User: The target is molybdopterin converting factor subunit 1 from Marinomonas, or possibly one domain of it, and the binder is an antibody Fv.

Target: MHKLDVVFFASLRESLGKEKVTIELDKVTSIEEIKQAVASLLDNPDPLFEEGIQASIDYNFARDSSKVDPESVKEVAFFPPVTGG

Starting Fv: VH: EVQLQQSGAELVKPGASVKLSCTSSGFTGEESVYQWVKQRPEEGLEWIGRIDVNNLVVKYDPKFQGKATITVDTSSNTAYLQLNSLTSEDTALYYCTRNYVIDGKLFLYWGQGTLVTVSA VL: DIQMTQSPASLSASVGETVTITCRASGNIHRFLSWFQQKQGKSPQLLVYSASKLADGVPSRFSGSGSGTQYSLKINSLQPEDFGTYYCQHSVKTPYTFGGGTKLEIK

The predicted pose of the binder on its target:
């Protein structure tokens, strides 16, 4: 059983009221599946699903379809969109 | 095997308080949330509130602010619901639930319910 | 707060029939919708979460669908054990309100 940290940054962390959720994964799972799963542990998951929320896998930008291999990945992060300036 | 065992039925007088318990066994997840739900006789379900077992943050339906207090003792895997200033409107069956997530799947369990009867 | 309108309030059907129960939310709930079954005298049990995902051990004759504000629970080929009351509940933000319930009775 592998543990994955799901971390929330910047204003998303503030809106969710939580900095991190640790989940257990034994199989390759998409970012979208991880997002949906962690949302069930939040009291107000709505900000996580706002347009433009971005994700990363071990500090590399990822899309909702990107796969997370629990054997090699330690962290997934979600954060608000980077504005142009 | 995951189970939630709730405390026994309560017969109480108006104006009194009661504290209900919900003890979990068989849980292995790290992140979890307890919830409490009210069901008056022959009526539907009403959500009372939730407590996050990790950071102890509690959220209530505004209708239960001041009526209900939700707490947890993580060392005994027990959640509590305290109801204050009881009236006949509080006569109901009270359920606890607990959830956790493994492999992107939600597991959500219900206790058997505790009947609270407020009798003049 | 988000209100859930569930319909129909009651429904009569025969074993083997297919039925559909609906829930409408007063605001977007982003598929954070669960369905519960409550048999007479028993605790509710989770059937569906995230609008369409079946809980562990739930028969495949149950299916959930929907997005935005409109959601449905479909029960194919009703069995005797399927009669009872069904509730939807959103969990997009607190309070997590329930629908009013649908009582499914044997015809």
């Amino acid at each position: 059983m592998h543990k994955l940290d799901v971390v929330f940054f910047a204003s998303l962390r503030e809106s969710l009221g939580k900095e991190k959720v640790t989940i257990e994964l034994d199989k390759v799972t998409s970012i979208e599946e991880i997002k949906q799963a962690v949302a069930s542990l939040l009291d107000n998951p709505d900000p996580l699903f706002e347009e433009g929320i971005q994700a990363s896998i071990d500090y590399n930008f990822a899309r909702d379809s990107s796969k997370v291999d629990p054997e090699s990945v330690k962290e997934v992060a979600f954060f608000p969109p980077v504005t142009g300036g | 095997e995951v189970q939630l065992q709730q405390s026994g039925a309560e017969l109480v007088k108006p104006g009194a308080s009661v504290k209900l318990s919900c003890t979990s066994s068989g849980f292995t997840g790290e992140e979890s949330v307890y919830q409490w739900v009210k069901q008056r006789p022959e009526e539907g379900l009403e959500w009372i509130g939730r407590i996050d077992v990790n950071n102890l943050v509690v959220k209530y339906d505004p209708k239960f602010q001041g009526k209900a207090t939700i707490t947890v003792d993580t060392s005994s895997n027990t959640a509590y619901l305290q109801l204050n200033s009881l009236t006949s409107e509080d006569t109901a069956l009270y359920y606890c639930t607990r959830n956790y997530v493994i492999d992107g799947k939600l597991f959500l369990y219900w206790g058997q319910g505790t009947l609270v009867t407020v009798s003049a | 707060d988000i209100q859930m309108t569930q319909s129909p309030a009651s429904l009569s059907a025969s074993v083997g029939e297919t039925v559909t129960i609906t829930c409408r939310a007063s605001g977007n709930i982003h598929r954070f919708l669960s369905w519960f079954q409550q048999k007479q005298g028993k605790s509710p049990q989770l059937l569906v979460y995230s609008a369409s995902k079946l809980a562990d051990g739930v028969p495949s004759r149950f299916s959930g669908s929907g997005s935005g504000t409109q959601y449905s629970l479909k029960i194919n080929s009703l069995q005797p054990e399927d009669f009872g009351t069904y509730y939807c509940q959103h969990s997009v933000k607190t309070p997590y309100t329930f629908g009013g319930g649908t009582k499914l009775e044997i015809k």

Where does the antibody sit?

Model: It covers a strand around target T22, a helix around A37, and the stretch from L42 to F49. Every structure and effect here comes from prediction, with no binding measured. HC and LC mark the antibody's heavy and light chains, and unprefixed residues are the target's. Numbering runs sequentially along each chain.

User: What does LC K93→T do in the first round?

Model: LC K93, in CDR-L3, rests against N44. Predicted stability is essentially unchanged, so the starting design remains the parent, the best so far. Threonine only grazes D43 and N44, suggesting that the lysine's contact matters little.

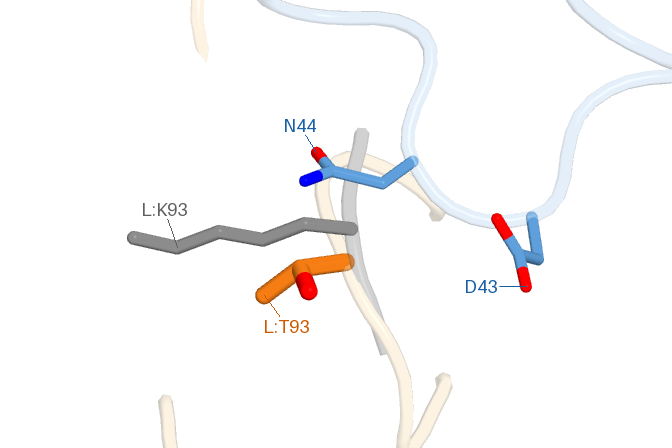
LC K93→T beside target D43 and N44, with the old side chain gray, the new one orange and target residues blue. These views use one predicted model apiece and draw its polar contacts as dashes; the description keeps to bonds found in a majority of the models.

User: And HC D103→K?

Model: HC D103, in CDR-H3, hydrogen-bonds to the backbones of E24 and D26 and lies against D26 and K27, despite sharing D26's charge. The swap is predicted to destabilize the complex. No reliable pose emerges, but lysine may lose the bond to D26 and repel K27.

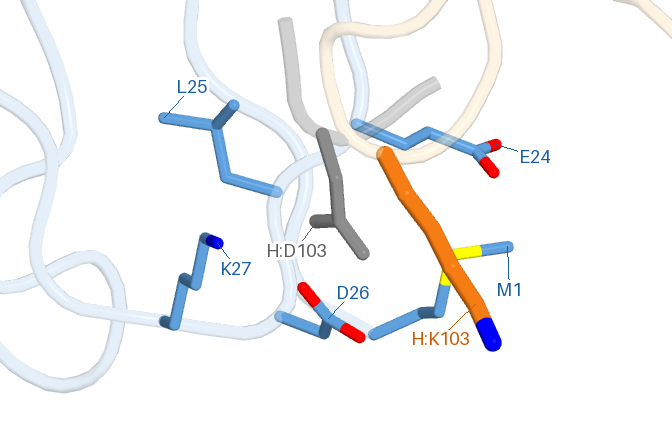
HC D103→K with target M1 and E24 through K27.

User: What about LC V92→I?

Model: LC V92, in CDR-L3, leans on D46. The prediction is about level with the parent, which stays. Isoleucine meets the same residue, so its extra carbon apparently adds little.

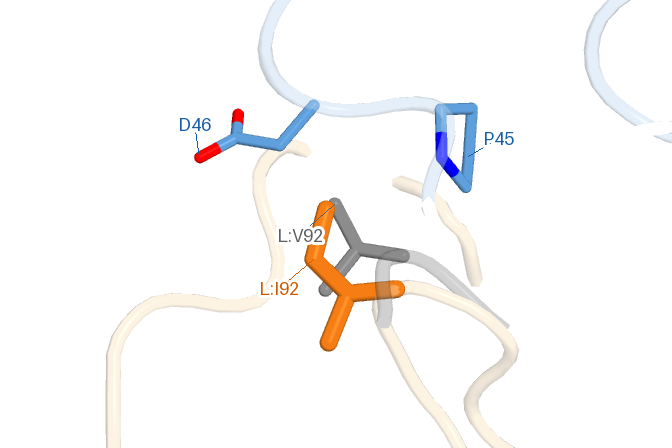
LC V92→I near target P45 and D46.

User: How does HC D103→E/LC S50→D fare?

Model: HC D103 holds the backbone at E24 and D26, while LC S50, in CDR-L2, brushes Q36. Together the swaps are predicted to destabilize the complex greatly. The pose is uncertain. Glutamate may be too long for the aspartate's hydrogen bond, though either swap could be responsible.

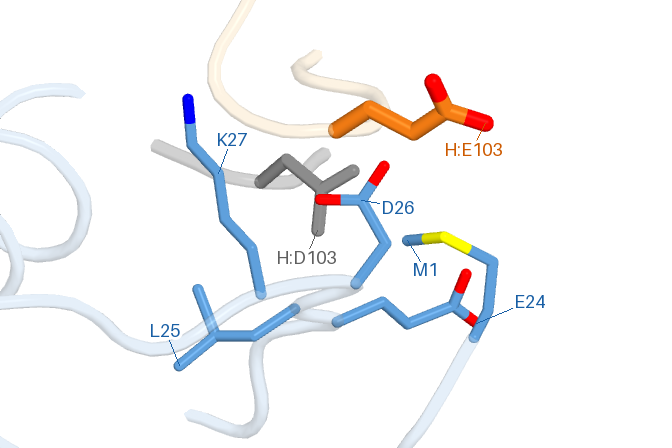
HC D103→E with target M1 and E24 through K27.

User: What happens with LC K93→R?

Model: The lysine's contact is again N44. This round is predicted to be roughly neutral and is not carried forward. Like threonine, arginine just skims D43 and N44, so the position seems tolerant.

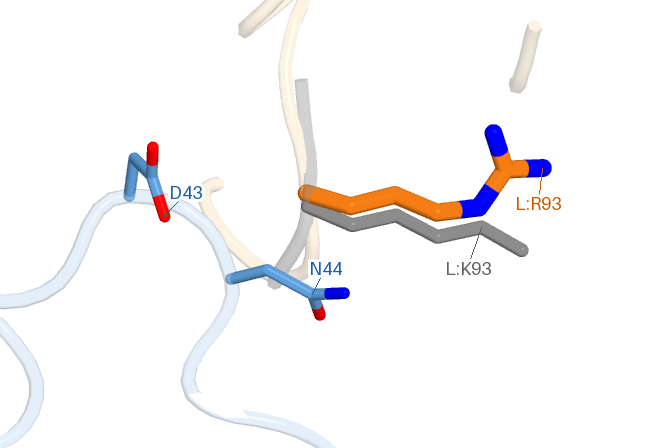
LC K93→R beside target D43 and N44.

User: And LC V92→I/LC T94→D?

Model: LC V92 contacts D46, and its loop neighbor LC T94 contacts D43. A large destabilization is predicted, with no dependable pose. Since the isoleucine was neutral alone, the aspartate is the likely cause, probably because it places a negative charge against D43.

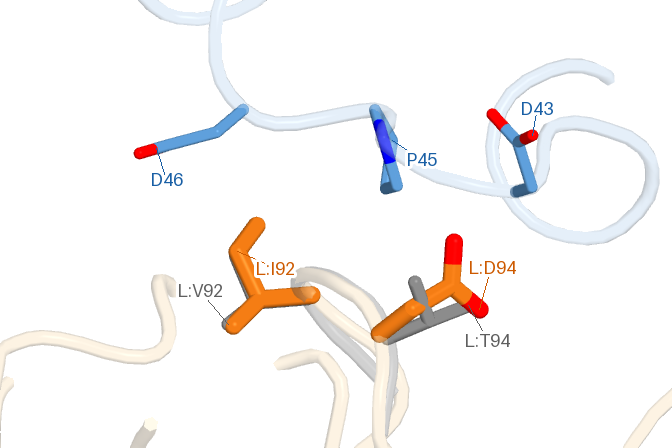
LC V92→I/LC T94→D laid onto the parent's pose, with target D43, P45 and D46.

User: What of HC N99→S/HC V101→W?

Model: Both are in CDR-H3: HC N99 lightly touches S40 and L41, and HC V101 nestles against A37 and L41. The pair is predicted to destabilize the complex severely. The antibody cannot be placed with confidence. Tryptophan may be too bulky against the helix, but its effect cannot be separated from the serine's.

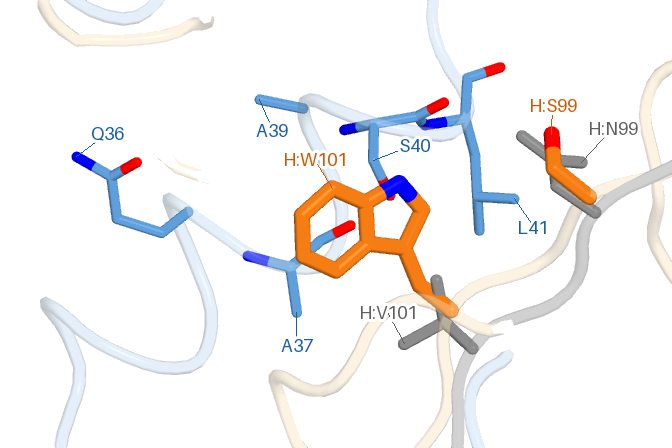
HC N99→S/HC V101→W laid onto the parent's pose, with target Q36, A37, A39, S40 and L41.

User: And HC N99→L?

Model: The asparagine has only that glancing contact with S40 and L41. Leucine is predicted to stabilize the complex, and this design becomes the parent. Its contacts are just as light, so they don't explain the gain. A nonpolar side chain may simply suit the surroundings of L41.

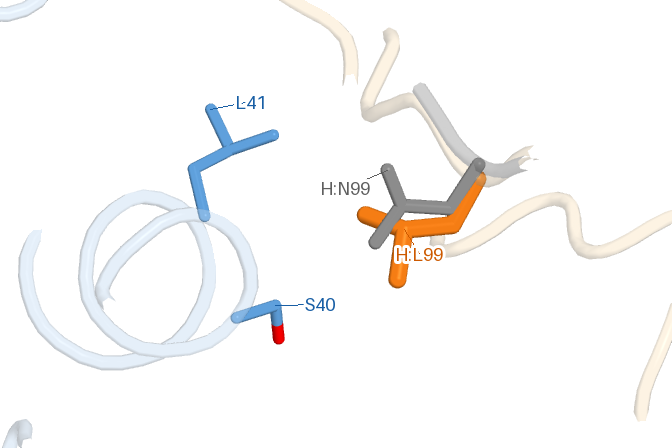
HC N99→L near target S40 and L41.

User: What does HC D52→V/HC L106→Y do?

Model: HC D52, in CDR-H2, forms a salt bridge with K18, and HC L106, in CDR-H3, grazes S40. The predicted complex is strongly destabilized, and its geometry is unclear. Valine cannot pair with a charge, which is a plausible cause, although the tyrosine may contribute.

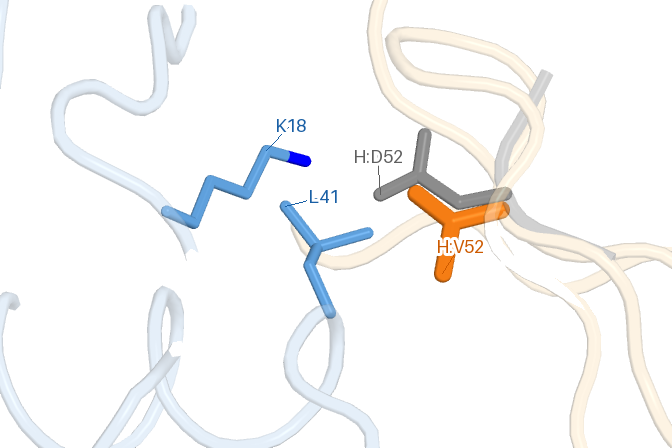
HC D52→V laid onto the parent's pose, with target K18 and L41.

User: How about LC V92→N/LC T94→Y?

Model: In this parent, LC V92 loosely borders D43 through D46, and LC T94 just reaches D43. These swaps are predicted to destabilize the complex sharply. There is no trustworthy pose to inspect. Tyrosine might crowd the D43 loop, but neither swap is isolated.

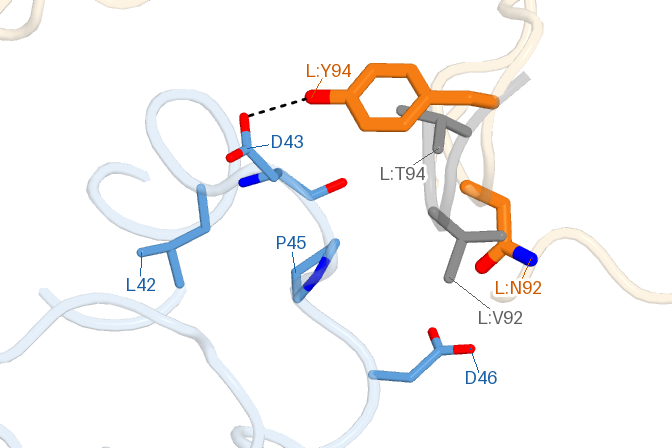
LC V92→N/LC T94→Y with target L42, D43, P45 and D46.

User: And LC F32→L/LC V92→F?

Model: LC F32, in CDR-L1, sits against A39, P45 and F49, while LC V92 skirts D43 through D46. The combination is predicted to destabilize the complex. LC L32 meets Q36, A39 and F49, and LC F92 covers P45, D46 and F49. Contacts shift elsewhere too: LC H30 gains Q36 and F49 but loses its hydrogen bond to D46, and LC Y96 loses its bond to the D43 backbone. The new packing may not repay those losses.

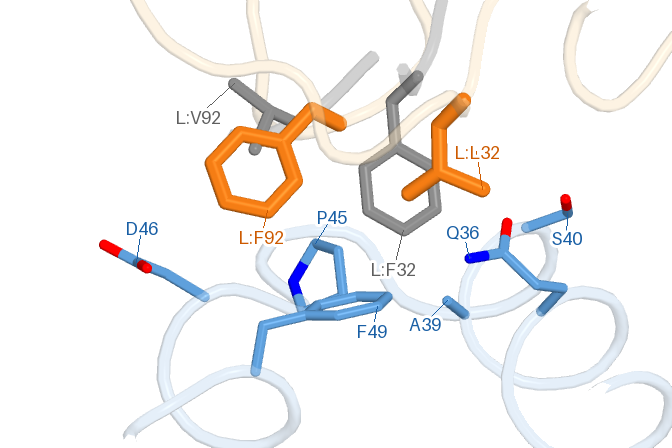
LC F32→L/LC V92→F among target Q36, A39, P45, D46 and F49.

User: What comes of HC V33→W/LC Y96→H?

Model: HC V33, in CDR-H1, brushes L41. LC Y96, in CDR-L3, lies against D43 and hydrogen-bonds to the backbones of L42 and D43. The prediction is a heavy destabilization, without a settled pose. Histidine may fall short of that backbone, tryptophan may crowd L41, or both.

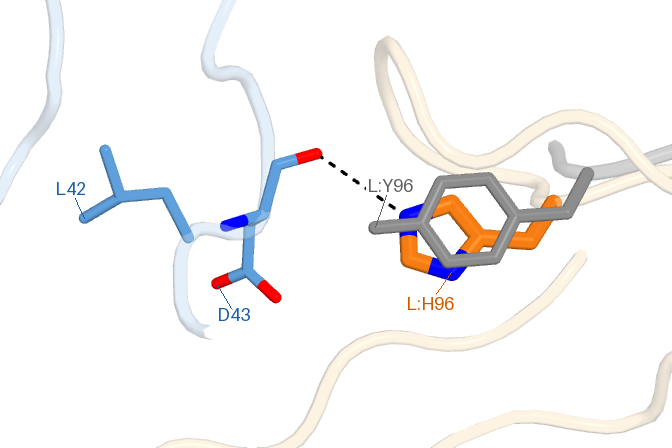
LC Y96→H beside target L42 and D43.

User: And HC E30→V/LC V92→T?

Model: HC E30, in CDR-H1, forms a salt bridge with K3 but also presses on the like-charged E24. LC V92 has faint contact with D43 through D46. This pair is predicted to stabilize the complex, and both swaps enter the parent. HC V30 lies across K3, T22 and E24, and LC T92 hydrogen-bonds to D46. Relieved repulsion, or a hydroxyl on a valine-sized side chain, could each explain the gain.

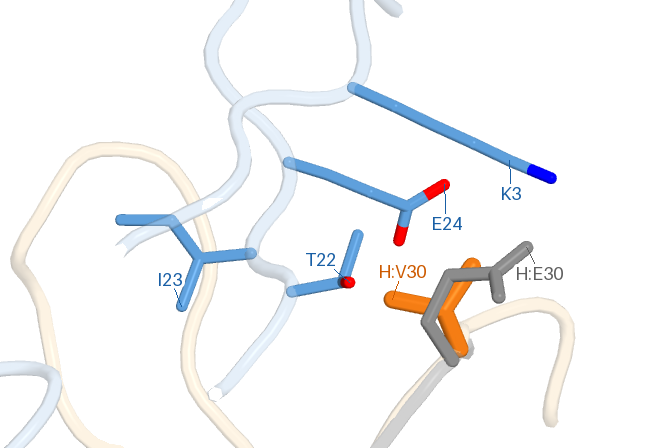
HC E30→V with target K3, T22, I23 and E24.

User: What about HC D52→L?

Model: HC D52 still pairs with K18. This single swap is predicted to destabilize the complex greatly, leaving no credible pose. Both nonpolar replacements here accompany large losses, which suggests that the salt bridge matters.

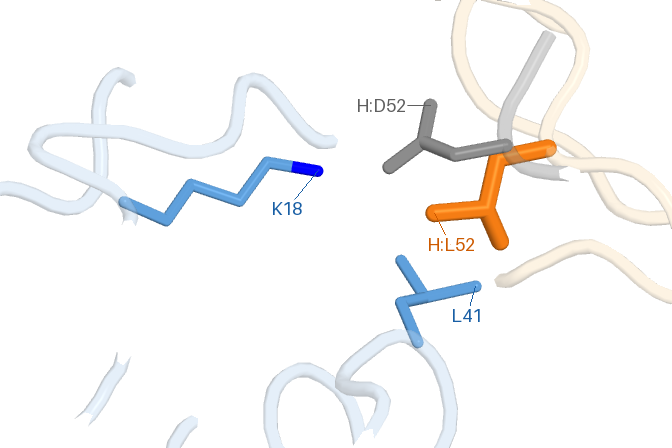
HC D52→L near target K18 and L41.

User: How does HC N55→F/LC Y96→R turn out?

Model: HC N55, in CDR-H2, skims K18, and LC Y96 bonds to the L42 and D43 backbone. The round is predicted to destabilize the complex severely. Yet arginine keeps those bonds and adds a salt bridge to D43, while phenylalanine rests on K18. Despite some losses elsewhere, such as HC V30 leaving T22, the contacts don't account for this result.

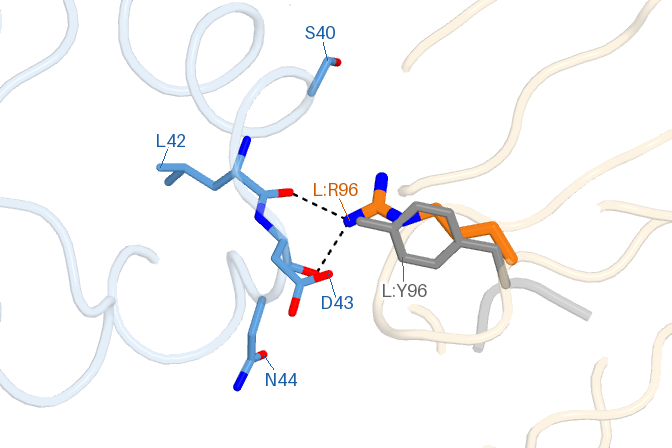
LC Y96→R with target S40, L42, D43 and N44.

User: And HC V30→L/HC G104→L?

Model: HC V30 contacts K3, T22 and E24, while HC G104, in CDR-H3, scarcely reaches L25, E33 and A37. The swaps are predicted to stabilize the complex, and both are kept. HC L30 retains the same partners, whereas HC L104 fits against L25, T29, I34 and A37. LC K53 also gains a salt bridge with E33. Filling that largely nonpolar patch is the likeliest reason, though neither swap appears alone.

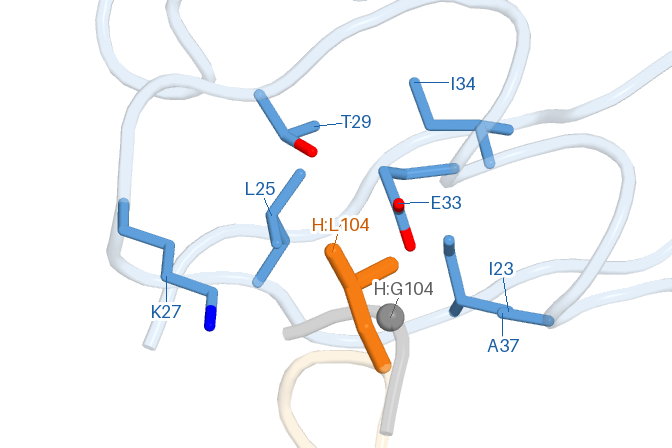
HC G104→L among target L25, T29, E33, I34 and A37.

User: Which design is best overall?

Model: The one carrying HC E30→L/HC N99→L/HC G104→L/LC V92→T. Together these are predicted to stabilize the complex greatly relative to the start, with a confidently modelled interface.

Final Fv: VH: EVQLQQSGAELVKPGASVKLSCTSSGFTGLESVYQWVKQRPEEGLEWIGRIDVNNLVVKYDPKFQGKATITVDTSSNTAYLQLNSLTSEDTALYYCTRLYVIDLKLFLYWGQGTLVTVSA VL: DIQMTQSPASLSASVGETVTITCRASGNIHRFLSWFQQKQGKSPQLLVYSASKLADGVPSRFSGSGSGTQYSLKINSLQPEDFGTYYCQHSTKTPYTFGGGTKLEIK

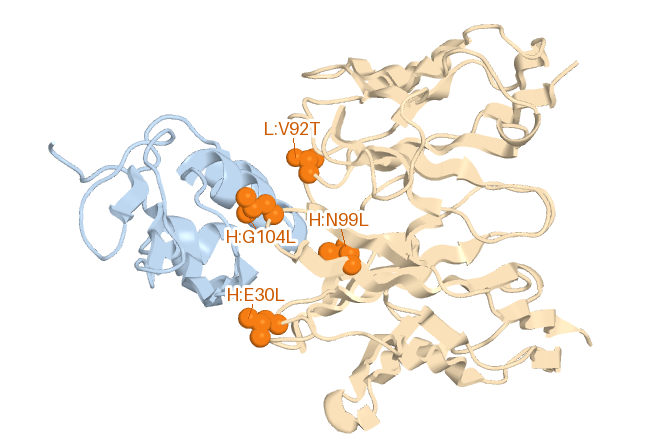
The whole final complex, with the target pale blue, the binder pale orange and side chains that differ from the start as orange spheres.

User: So what does this target want from a binder?

Model: The predictions favor acidic side chains at HC D52 and HC E31 facing K18, aspartate at HC 103 along the E24 to D26 backbone, and tyrosine at LC 96 joining HC R50 at the backbone around L42.

Around those polar anchors they favor nonpolar packing: HC L104 by L25 and I34, HC L99 and HC V101 near L41, HC L30 across K3, T22 and E24, and aromatic LC F32 against A39, P45 and F49. A small hydroxyl side chain at LC 92 appears to suit D46, while LC 93 tolerates threonine or arginine.

They disfavor removing the charge at HC 52, reversing it at HC 103, or putting an acid at LC 94 beside D43. Less certainly, because the swaps come in pairs, they disfavor replacing LC Y96 or introducing bulky aromatics along the helix and the D43 loop.